Nanobody design against a Lokiarchaeota cyclin-like protein

Our target is a cyclin-like domain-containing protein from a Candidatus Lokiarchaeota archaeon.

Target sequence: MIKLNSELLELLPQYVKKLGISREIEGFTKKILVAYLKKANVSGKNPNGVCAGALYLALKLHNKKISQRKIAKAAGVTEVTLRARYKELIEEIDFF

Starting nanobody, numbered sequentially along the chain: QVQLQESGGGLVQAGGSLRLSCAASGSSSLIFFRGWYRQAPGKEREFVAAITKFGPTEYADSVKGRFTISRDNAKNTVYLQMNSLKPEDTAVYYCAVIDIKDPFSTYWGQGTQVTVSS

Every structure and binding outcome here is a computer prediction, not a measurement.

1. We begin with I100M and S105Q in CDR3, where I100 grazes the target's I90 and E91, and S105 its K60. Predicted binding is essentially unchanged. Methionine packs against both its neighbors while glutamine makes no lasting contact, and the starting design remains the current lead.

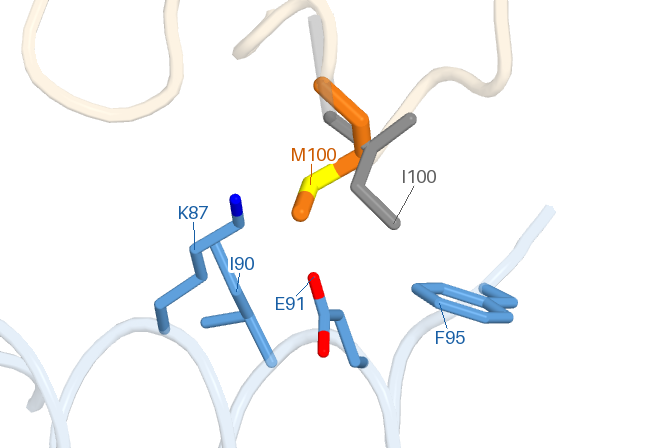
I100M near target I90 and E91, with the old side chain gray, the new one orange and target residues blue. These views use one predicted model apiece and draw its polar contacts as dashes; a bond that most other predictions lack is treated as absent in the text.

2. Next come G35I, at a CDR1 position without steady contact, and F104Y, whose CDR3 phenylalanine rests on the target's Y56, R83, Y86 and K87. Again, predicted binding hardly changes. Isoleucine reaches target L61, and tyrosine keeps all those partners except K87, suggesting that either ring fits.

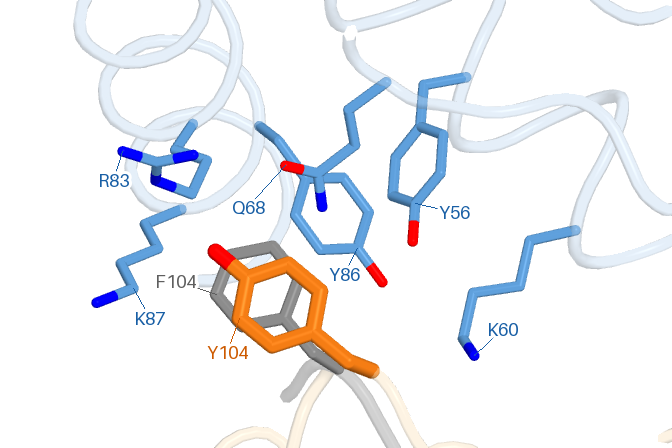
F104Y among target Y56, K60, R83, Y86 and K87.

3. Now take F32Y, F33H, K53I and I100L. In CDR1, F32 lies against target I90 and D94, and F33 against L61 and F96. K53 in CDR2 also meets target F96, while I100 brushes I90 and E91. Predicted binding is sharply reduced, and no reliable docking emerges. Polar groups may suit these largely hydrophobic contacts poorly, but we cannot single out one substitution.

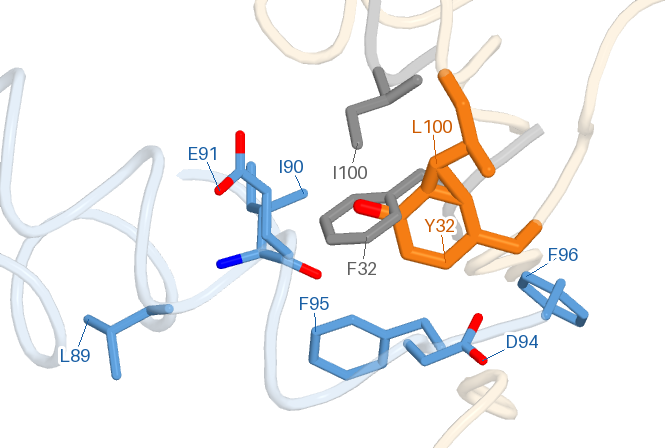
F32Y and I100L, superimposed on the earlier pose, near target I90, E91 and D94.

4. This mutant combines I51F and G55A, at CDR2 positions lacking steady contacts, with I98R and P103R in CDR3. I98 leans on target K60, and P103's backbone hydrogen-bonds to target Y86. The result is reduced predicted binding. Although F51 finds target F96 and R98 finds L61, R103 loses the hydrogen bond, and the binder's F104 loses its hold on target Y56 and K60. Two arginines may unsettle the loop beside this positively charged patch.

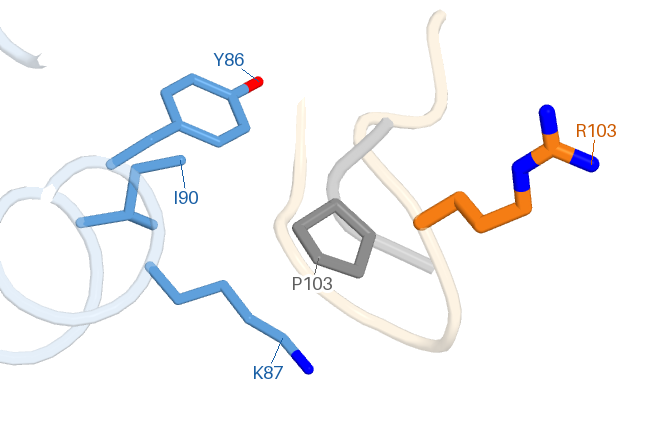
P103R near target Y86, K87 and I90.

5. Consider R34M, at a CDR1 site with no stable target contact, and F54S, replacing a CDR2 ring against target D94. Predicted binding stays about level. M34 remains uninvolved, while serine hydrogen-bonds to the aspartate, so a ring seems dispensable here.

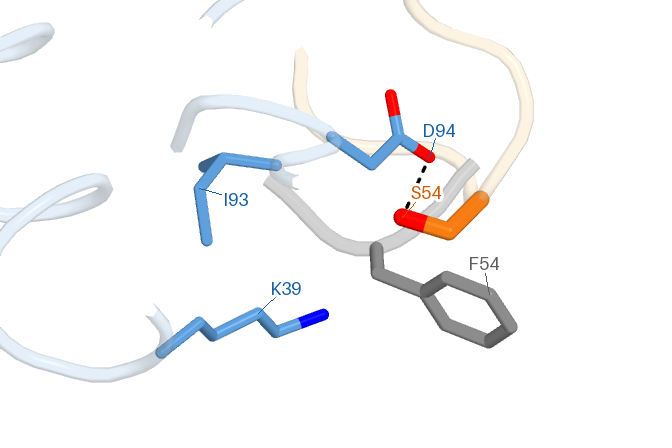
F54S near target K39, I93 and D94.

6. F32H and F104R replace the ring on target I90 and D94 and the ring among Y56, R83, Y86 and K87. Here predicted binding is reduced. Histidine keeps target I90 and gains a backbone hydrogen bond with F96. Arginine retains the backbone bond to target K60 but loses the packing and brings positive charge near R83, a plausible cost.

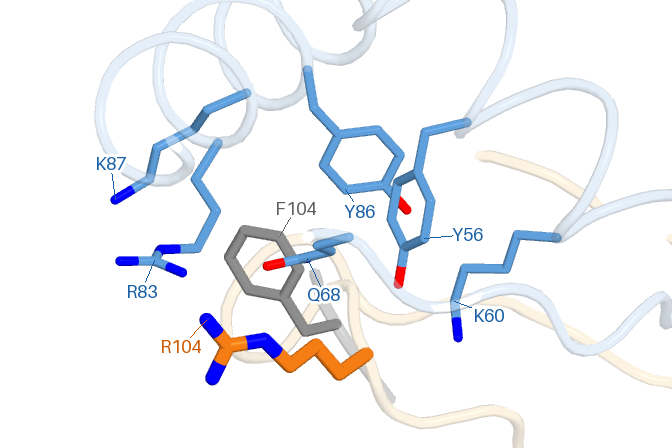
F104R among target Y56, K60, R83 and Y86.

7. We turn to F33W, R34Y, F54T and E58S. F33 contacts target L61 and F96, R34 has no steady partner, and F54 meets D94. E58 in CDR2 touches target F28 and forms a salt bridge with K31. Overall, predicted binding is little changed. Tryptophan keeps target L61 and threonine keeps D94, while serine trades the salt bridge for a hydrogen bond to H62, perhaps an even exchange.

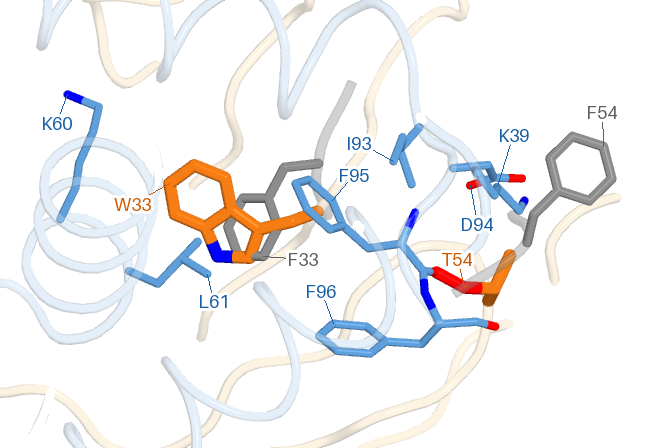
F54T and F33W near target L61, I93, D94 and F96.

8. Here we have F32I, I51M, E58P and P103F. F32 covers target I90 and D94, I51 has no regular contact, E58 engages F28 and K31, and P103 bonds to Y86. We see greatly reduced predicted binding, with no trustworthy pose. Moving prolines in and out could reshape two loops, though the cause remains unresolved.

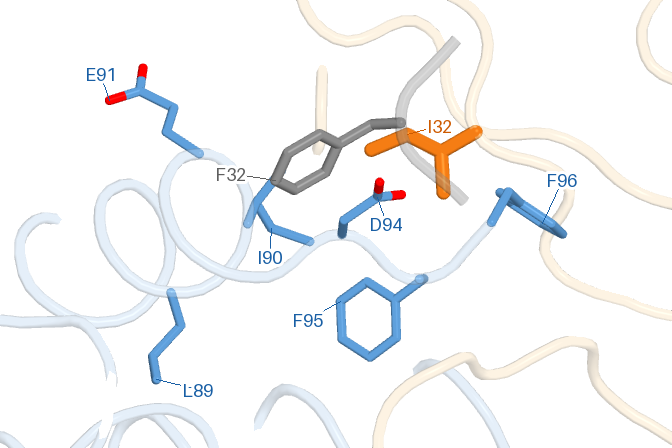
F32I near target I90, D94 and F96.

9. F33L and F104I replace the rings at target L61 and F96 and in the patch around Y86. They come with G55N, at a site without steady contact, and T106L, where CDR3 skims target K60. Predicted binding is reduced. L33 keeps target L61 and L106 reaches N63, but I104 holds only the backbone bond to K60. Being hydrophobic may not be enough at position 104.

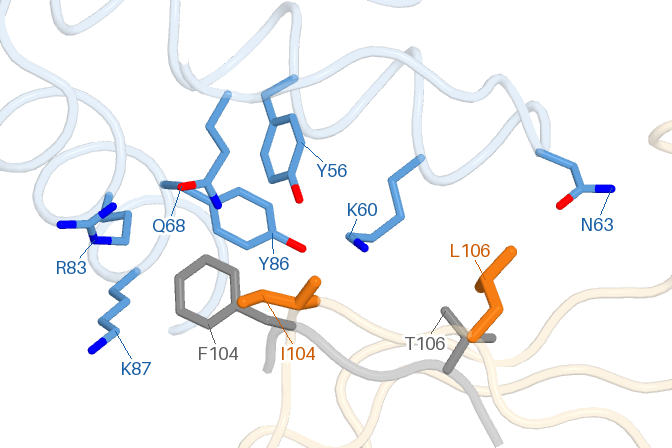
F104I and T106L near target Y56, K60, N63 and Y86.

10. Now try F32V and K53F, where the old residues touch target I90 and D94, and target F96, respectively. This pair gives reduced predicted binding. Valine scarcely reaches I90, probably being too short, and the new phenylalanine finds no lasting partner.

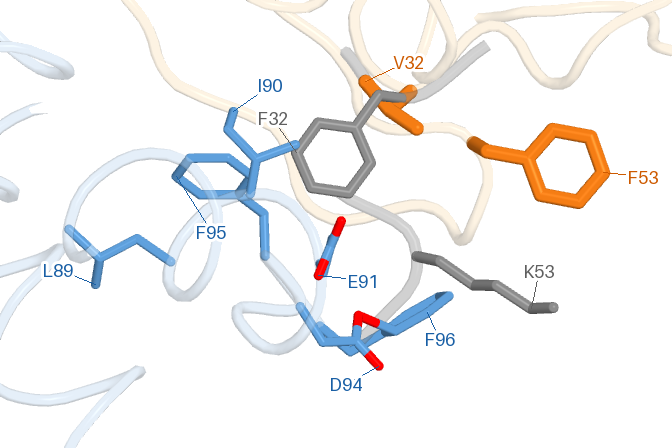
F32V and K53F near target I90, D94 and F96.

11. R34M returns at its noncontacting site, now with F54T opposite target D94. Predicted binding is much the same. The binder's T54 and T52 both hydrogen-bond to that aspartate, apparently making up for the ring without surpassing it.

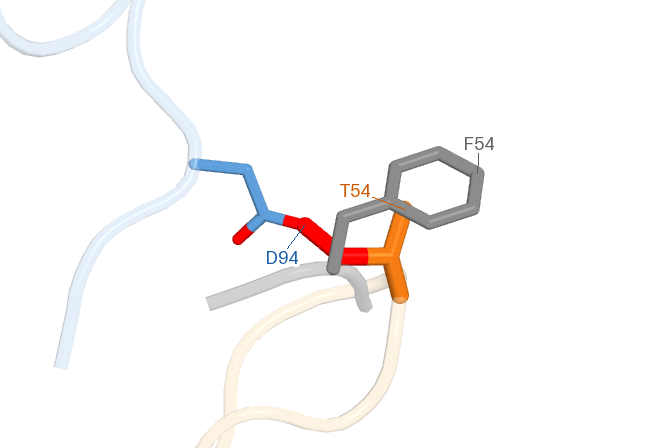
F54T beside target D94, with the old binder superimposed on the new pose.

12. We pair F33W, at the contact with target L61 and F96, with D99L, at a CDR3 position lacking a steady partner. Predicted binding is improved, and this mutant becomes the current lead. Tryptophan spans target F28 and L61, while the binder's I100 and P103 gain packing on I90 and Y86, respectively. L99 makes no steady contact but may help shape the loop. Since F33W also appeared in the neutral seventh mutant, we cannot credit it alone.

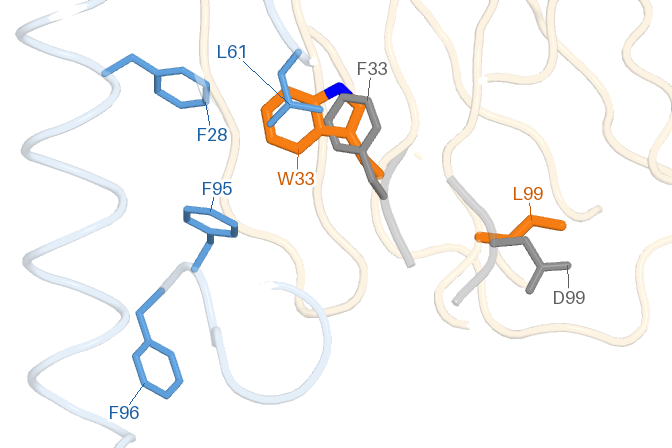
F33W and D99L with target F28, L61, F95 and F96.

13. On this background come P103A and F104R. P103 rests on target Y86 and I90, and F104 on Y56, R83, Y86 and K87. Relative to the current lead, predicted binding is reduced. Alanine preserves proline's contacts, but arginine again keeps only the backbone bond to target K60, making the missing ring a likely cause.

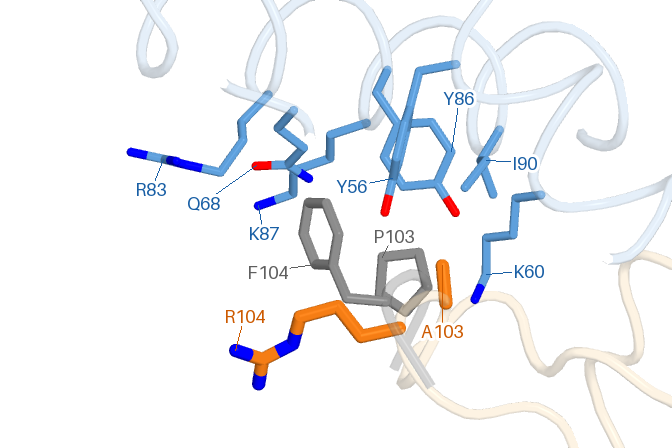
F104R and P103A near target Y56, R83, Y86 and I90.

14. F54W and P103T alter the contact with target D94 and the one with Y86 and I90. Reduced predicted binding follows. Both new residues keep those partners, yet the binder's F32 loses target L57 and its I100 loses I90. The local contacts do not explain why.

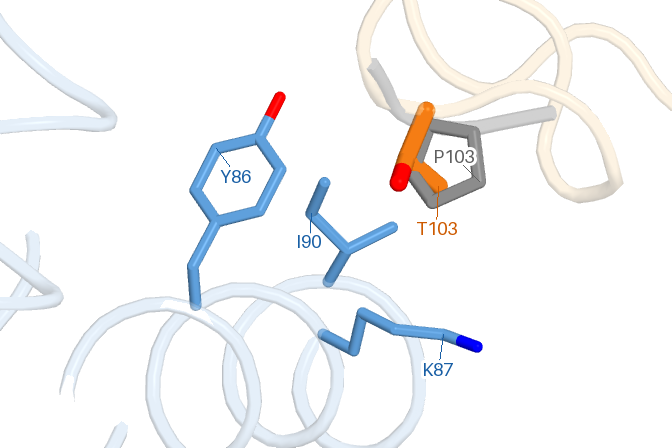
P103T near target Y86, K87 and I90.

15. Take K53R and F54T in CDR2. In the current lead, K53 has no steady partner and F54 lies against target D94. With these, predicted binding is improved, and we carry both forward. Arginine forms a salt bridge with D94 while threonine stays against it. F54T appeared in two neutral mutants, so charge pairing is the likelier explanation, though K53R is never tested alone.

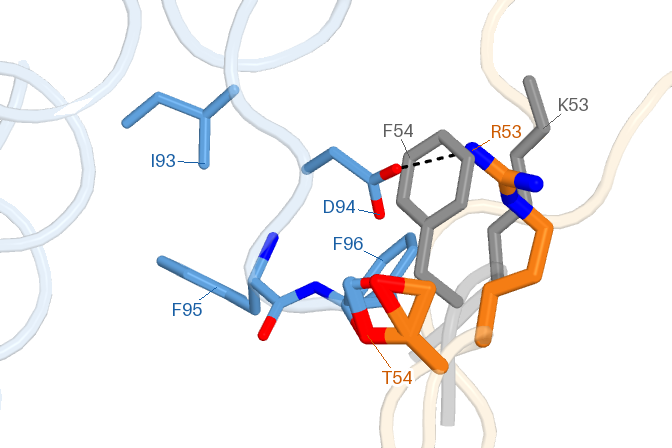
F54T and K53R near target I93, D94 and F96.

16. Next are W33V, R53H, F104Q and T106W. W33 spans target F28 and L61, R53 pairs with D94, F104 occupies the patch around Y86, and T106 brushes K60. For this combination, predicted binding is reduced. Valine shifts to target F96, histidine loses the salt bridge, and glutamine gives up the ring's packing. A hydrogen bond from Q104 to target Q68, and W106 resting on K60 and L61, apparently cannot compensate.

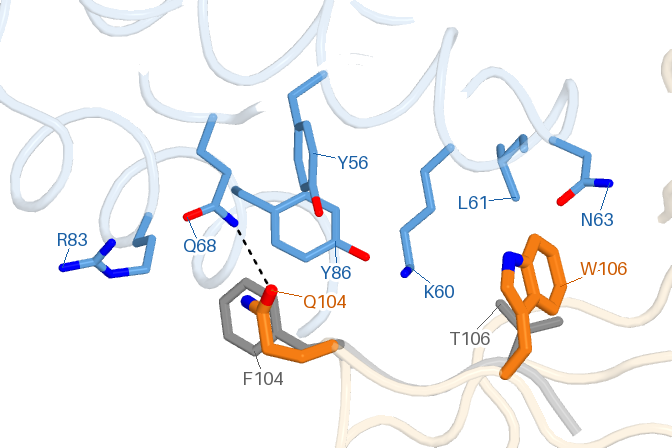
F104Q and T106W near target Y56, K60, L61, Q68 and Y86.

17. Now consider T52I and P56L, at CDR2 positions touching target F95 and F96, with I98L and S105G, which respectively lean on and graze target K60. Predicted binding is improved, making this the current lead. I52 and L56 now meet target F28, L56 also reaches K31, and the binder's F47 and A50 gain contact with L61. The two CDR3 contacts stay similar. Better hydrophobic coverage of target F28 and L61 may explain the gain, although no substitution is isolated.

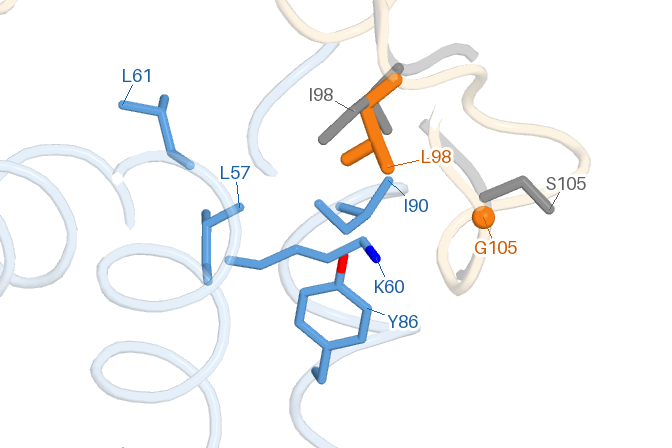
I98L and S105G near target L57, K60 and L61.

That mutant is the best overall, with predicted binding greatly improved over the start and a confidently modelled interface. It carries F33W, T52I, K53R, F54T, P56L, I98L, D99L and S105G.

Final sequence: QVQLQESGGGLVQAGGSLRLSCAASGSSSLIFWRGWYRQAPGKEREFVAAIIRTGLTEYADSVKGRFTISRDNAKNTVYLQMNSLKPEDTAVYYCAVLLIKDPFGTYWGQGTQVTVSS

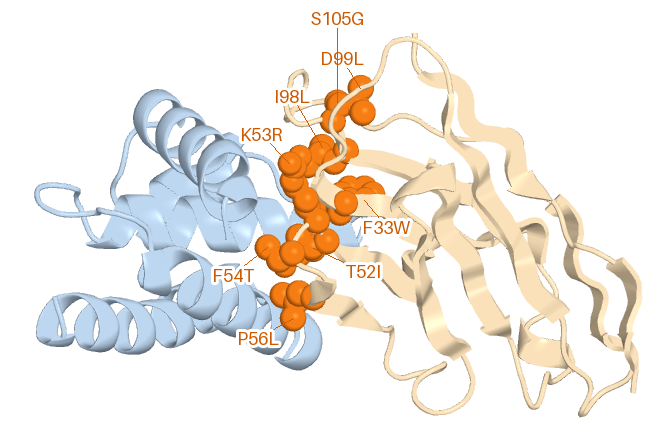
The final complex, with the target pale blue, the binder pale orange and substituted side chains as orange spheres.

So what does this target want? The predictions favor an aromatic ring at binder position 104, against target Y56, R83 and Y86, with its backbone bonded to K60. They favor keeping F32 on target L57, I90 and I93, and P103 on Y86 and I90. Hydrophobic side chains suit the target's F28 and L61, covered by the binder's W33, F47, A50, I52 and L56.

Around these sit polar contacts: binder E58 with target K31 and H62, and framework Y37 and R45 with L61 and N63. Arginine at binder position 53 suits target D94, although the final model shows packing there without the salt bridge. Position 54 tolerates a small hydroxyl-bearing residue.

The predictions argue against nonaromatic residues at binder position 104, smaller or more polar ones at 32, replacing P103, and adding arginines to CDR3. Each of those changes comes with other substitutions, so these cautions rest on recurring patterns.